Client: The target is a DUF4303 domain-containing protein, with this sequence: MKPTQEIEALTAEIADVARTSFRTLFENGERYYYCTLFTTGEGHAPSISAWSWEALEREAARQGEESDTPESTIAELIKWSYADSPYCCFRDENFDDVKQLFMERPSIAELEADEWNREFDSRLKAMELAMKRLDDEGIFALNQPRESVCVLVEVMPPDEINTEIALRLNQAESPAMQAWLAEAAE

The starting minibinder is: SEELERRVQEVIEELKELAPNLTSDELIELIDEKSEELVAGIPDKKLQARKRSEVFMEIFKAIFLN

Folding the sequences together gives this model.
Amino acid sequence: MKPTQEIEALTAEIADVARTSFRTLFENGERYYYCTLFTTGEGHAPSISAWSWEALEREAARQGEESDTPESTIAELIKWSYADSPYCCFRDENFDDVKQLFMERPSIAELEADEWNREFDSRLKAMELAMKRLDDEGIFALNQPRESVCVLVEVMPPDEINTEIALRLNQAESPAMQAWLAEAAE
Amino acid sequence: SEELERRVQEVIEELKELAPNLTSDELIELIDEKSEELVAGIPDKKLQARKRSEVFMEIFKAIFLN
């Protein structure tokens, strides 16, 4: 199978699962400003995370009950954190088949450096194209205007590639993208 | 293995004690470092890489998804 055919096949599998997970999440009717696939520096199968304004308020209040830190300060600290979201890894069991596909791919230990760099880039491209496909389907405009949402693919720990992908997936002038660039971007 | 899981649980407890003094990004970086250390003794490099990913996500979920 050609490299572009492998990326497209992986894209389709990721998109199918991510579509299901995000659509299920969005049934709660909340207004989202952040929707992401996140992965490791070894390009493992992604998980989703998201923030709605309603979830941010609730989570900041919950943490504020356990802390001397003001709720508004807590909200600022967690606003763009995939890891701190109550929706982190939402319906991660939906990704089981994708995880199997990723485990069948060659690992960093099996590849020479140049081969690994191409493999890693291919995995991230598949994740980006999956989010682009969902975006083209109108998924991120269901509960709110599309320009109110940052649609992302993120490597953890954070990496400059996260900003590169963000700029390809979002209109730079959108209110959500401007906020993310000012507050979160590396 | 049961020994690896015991060590994973020890790392989880250590990181929970450190977490209040770290940003989420710093904590994620430390989880990555600890995951590498935990699996370093596995001689089969393909298995080591798979276990590193599994261990990373186990620790990550334990820390962030309580």

Consultant: All structures and outcomes here are computed predictions, with no binding measurements behind them.

Client: The starting design is our template. In binder helix 3, F64 rests against the target's A83. What's the verdict on F64Q?

Consultant: Unfavourable, with weaker predicted binding. The mutant can't be placed reliably on the target, so its contacts are unknown. A polar amide is probably a poor substitute for a ring covering alanine's methyl group.

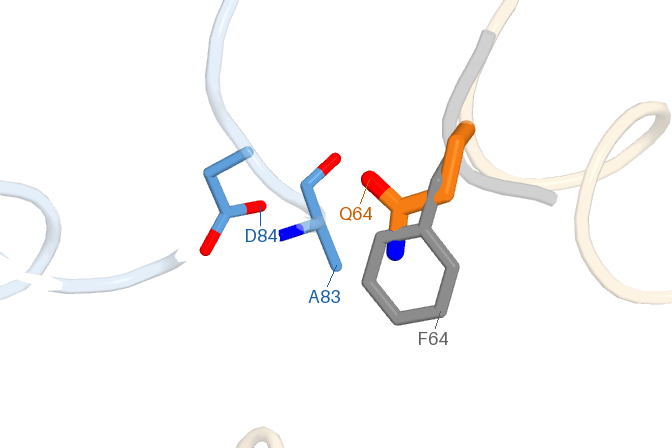
F64Q laid onto the template's pose near target A83 and D84, with the old side chain gray, the new one orange and target residues blue. Only one of the repeated predictions is pictured each time, with dashes for its possible hydrogen bonds; the description keeps to bonds found in a majority of the models.

Client: Binder K46, also in helix 3, lies against the target's E110 and forms a salt bridge with it. Is K46H predicted to improve on the template?

Consultant: No, it's a step backward, and the docking becomes uncertain. Histidine is shorter than lysine and mostly uncharged at neutral pH, so it likely can't maintain the salt bridge.

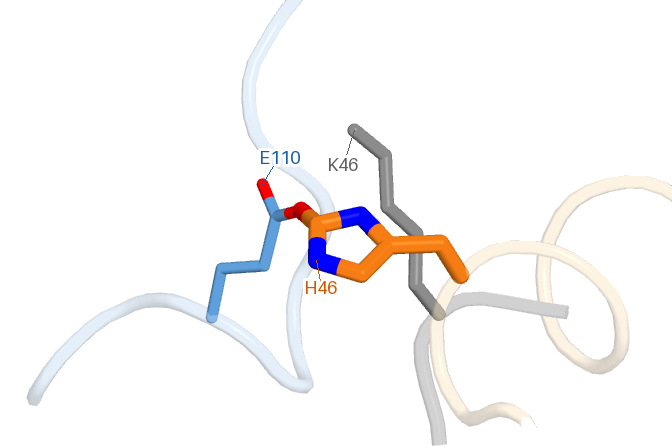
K46H beside target E110.

Client: F60 in binder helix 3 sits among the target's F38, Y82, A83, C88 and M156. Which direction does binding move with F60Y?

Consultant: Downward, in the prediction, and no dependable binding arrangement emerges. Tyrosine adds only a hydroxyl, which suggests that this largely hydrophobic pocket lacks either room or a hydrogen-bond partner for it.

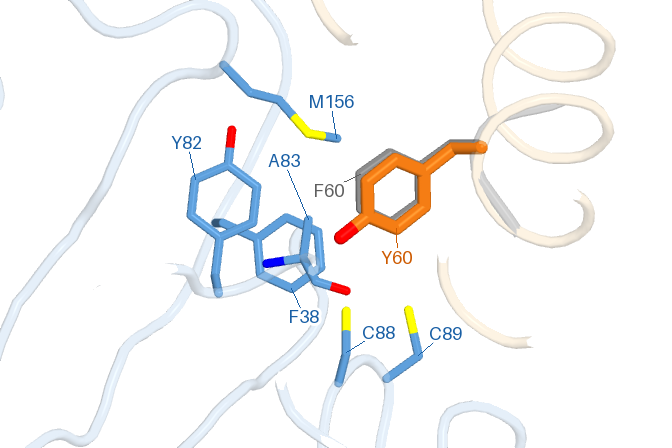
F60Y laid onto the template's pose among target F38, Y82, A83, C88, C89 and M156.

Client: In binder helix 2, E29 touches P157 in a target loop. What would you anticipate from E29Y?

Consultant: A large improvement in predicted binding. Y29 lies against both P157 and P158 of the target. Aromatic faces stack well on proline rings, which probably explains the gain. Binder D25 also no longer sits near the target's like-charged E186, which may help. This mutant becomes the template.

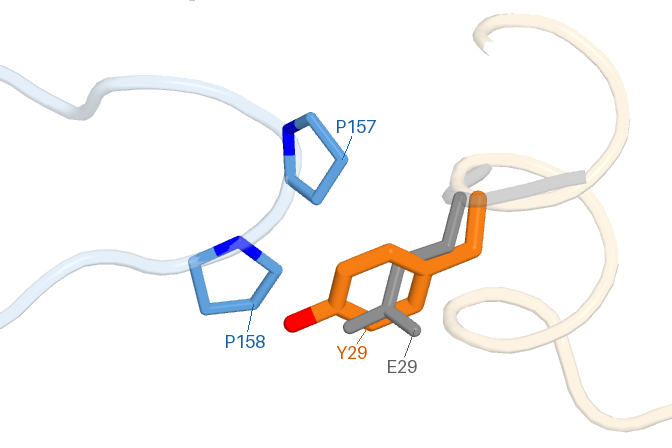
E29Y beside target P157 and P158.

Client: In this template, S53 of binder helix 3 hydrogen-bonds to the target's E42 and leans on its H44. What's the verdict on S53G?

Consultant: Favourable: modelled binding improves. G53 loses the hydrogen bond and only grazes H44, so the contacts don't explain the gain. Removing the side chain may let the helix settle more comfortably against that loop. The template now carries E29Y and S53G.

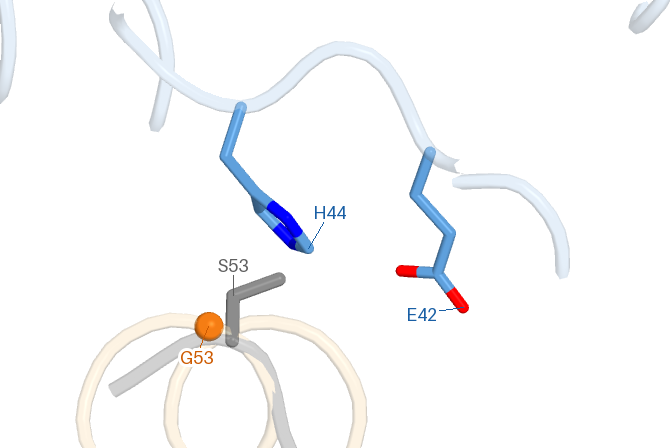
S53G near target E42 and H44.

Client: Binder F56, a turn further along, contacts the target's strand residues T40 and M156. Is F56L predicted to beat the template?

Consultant: Yes, it's an improvement. L56 keeps the contact with T40 but loses M156. Perhaps the smaller side chain fits more easily while staying hydrophobic, though the contacts alone don't show why it wins. F56L joins the template.

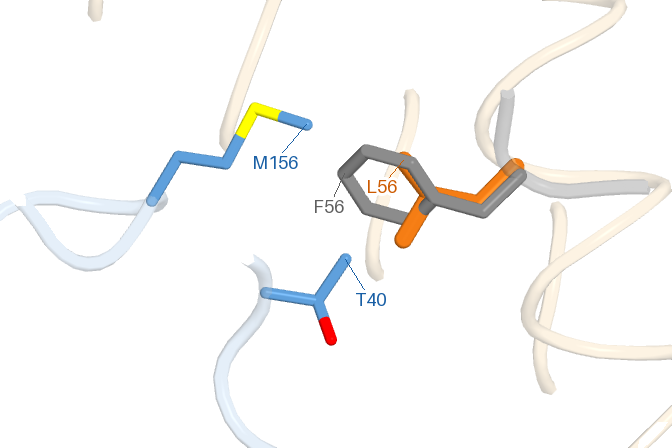
F56L beside target T40 and M156.

Client: Binder F60 still sits among the target's F38, Y82, A83, C88 and M156. Which way does binding move with F60V?

Consultant: Sharply downward, by prediction, with no trustworthy placement of the binder. Valine is probably too short to fill the pocket, and its branching near the backbone is less suited to a helix.

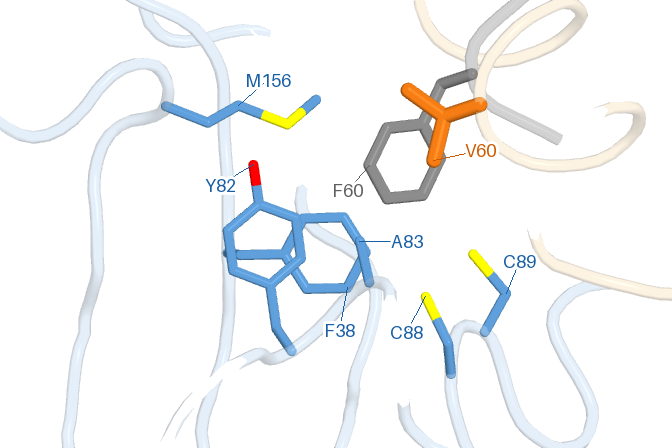
F60V among target F38, Y82, A83, C88, C89 and M156.

Client: I28 in binder helix 2 nestles against the target's Y82, M156 and P157. What would you expect from I28F?

Consultant: A large decline in computed binding. F28 keeps those partners and also reaches the target's A83, but binder Y29 loses touch with target P158. The bulkier ring may shift the helix and spoil its neighbour's fit, so an added contact need not be a benefit.

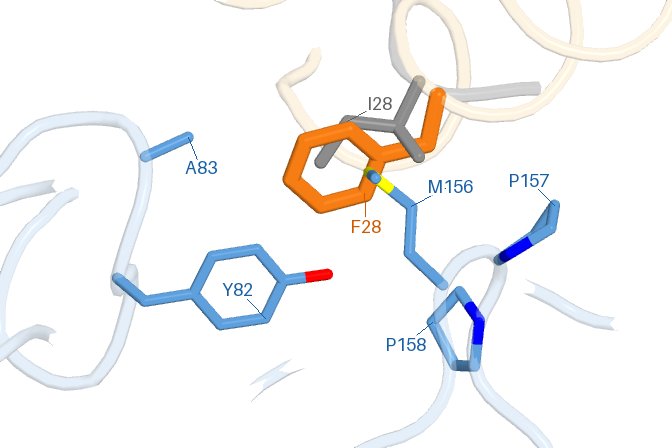
I28F near target Y82, A83, M156, P157 and P158.

Client: K61 in binder helix 3 touches the target's C89 and forms a salt bridge with its D92, but sits near its positively charged K99. What's the verdict on K61M?

Consultant: Unfavourable, with much weaker predicted binding. M61 touches C89 and D92 but has no charge to pair with the aspartate. The salt bridge appears to be worth more than any relief from repulsion by K99.

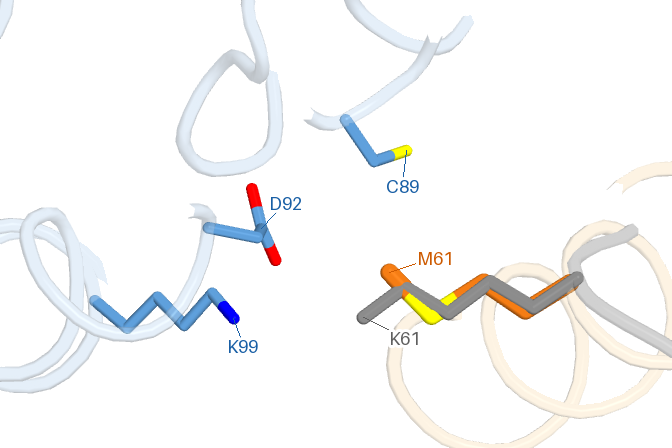
K61M near target C89, D92 and K99.

Client: Back to binder F60, in the pocket lined by target F38, Y82, A83, C88 and M156. Is F60I predicted to be an improvement?

Consultant: No, it's a long step backward, and the binder's position is left unresolved. Isoleucine branches near the backbone as valine does, and lacks the ring's reach. Being hydrophobic doesn't seem to be enough here.

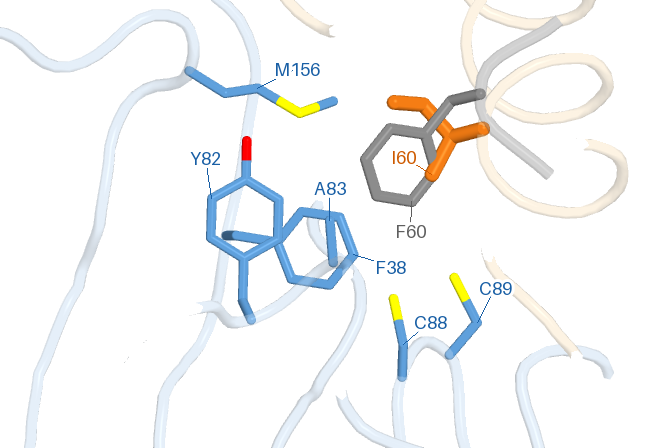
F60I among target F38, Y82, A83, C88, C89 and M156.

Client: Binder F64 still covers the target's A83. Which direction does binding move with F64M?

Consultant: Steeply downward in the model. M64 still touches A83, and binder R50 gains a hydrogen bond to the backbone of target M103, so the contacts don't account for the drop. A broad, rigid ring may cover this spot better than a flexible chain.

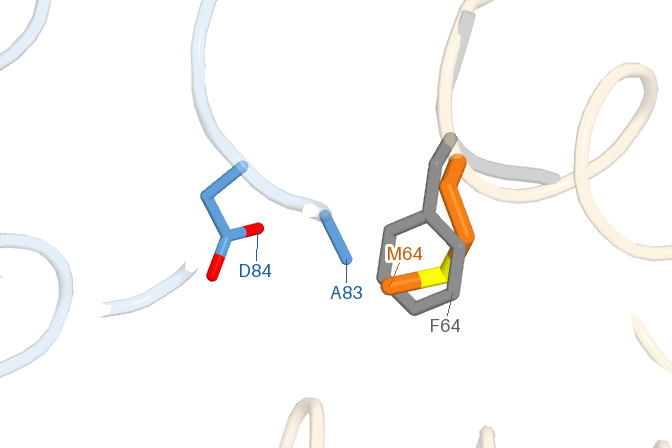
F64M beside target A83 and D84.

Client: What would you anticipate from F60L, which puts leucine where the binder's ring meets target F38, Y82, A83, C88 and M156?

Consultant: A decline in predicted binding. L60 retains only M156. Elsewhere, binder L56, M57 and F64 pick up contacts with target M156, F38 and D84, respectively. These may soften the loss compared with valine or isoleucine, but leucine apparently can't fill the pocket as phenylalanine does.

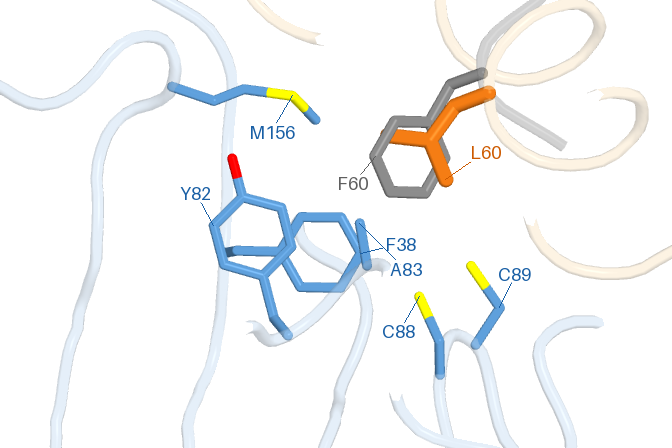
F60L among target F38, Y82, A83, C88, C89 and M156.

Client: L47 in binder helix 3 has no lasting contact with the target. What's the verdict on L47E?

Consultant: Neutral. Predicted binding is about the same. E47 doesn't engage the target consistently either, which is probably why such different chemistry matters so little. The template keeps L47.

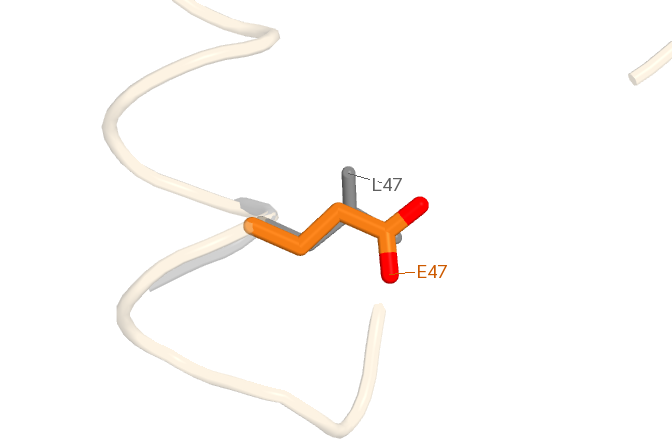
L47E, with no target residue close enough to be drawn.

Client: Is F64V, replacing the binder's ring over target A83, predicted to improve on the template?

Consultant: No, it's a big step backward. V64 touches the target's A83 and C88, and binder S24 gains a hydrogen bond to target S81, so again the contacts give no explanation. Taken with glutamine and methionine, this suggests that the position needs a large aromatic surface.

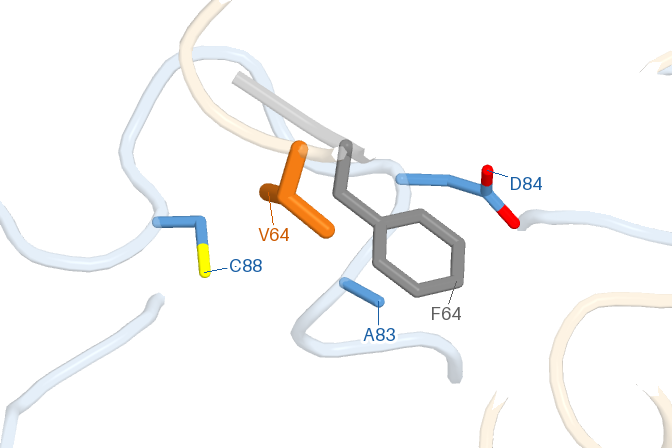
F64V near target A83, D84 and C88.

Client: Binder Y29 lies across the target's P157 and P158. Which way does binding move with Y29E, the reverse of the earlier mutation?

Consultant: Far downward, as modelled. E29 touches only P157. This supports the idea that a ring across the prolines matters, even with G53 and L56 in place. The template keeps Y29.

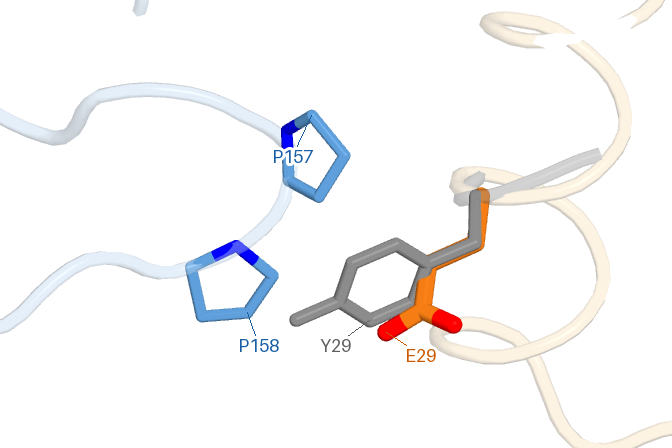
Y29E beside target P157 and P158.

Client: Which design ranks best overall?

Consultant: The template carrying E29Y, S53G and F56L. It is predicted to bind far better than the start, with a confidently modelled interface.

Its sequence is: SEELERRVQEVIEELKELAPNLTSDELIYLIDEKSEELVAGIPDKKLQARKRGEVLMEIFKAIFLN

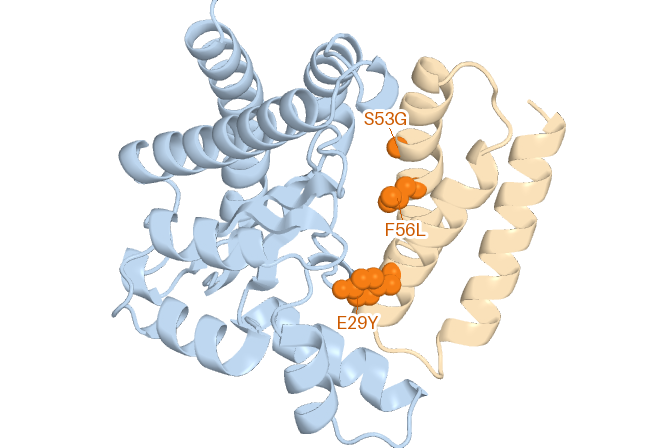
The whole final complex, with the target pale blue, the binder pale orange and the side chains that differ from the start as orange spheres.

Client: So what does this target want from a binder?

Consultant: The predictions favour aromatic side chains in specific places. Binder F60 fills the pocket formed by target F38, Y82, A83, C88 and M156, F64 covers target A83, and Y29 spans target P157 and P158. They also favour lysines at binder positions 46 and 61, paired with the target's E110 and D92.

Elsewhere, modest size does better: the binder is predicted to prefer isoleucine at 28 and leucine at 56 over phenylalanine, and glycine at 53 over serine. Binder S24 hydrogen-bonds to target D84, R52 pairs with target E42, and L65 lies against target C88 and C89, but no mutant tests their importance. Binder position 47 tolerates glutamate.

On these predictions, avoid replacing the rings at 29, 60 and 64 with non-aromatic side chains, adding a hydroxyl at 60, crowding position 28, or giving up either lysine's salt bridge.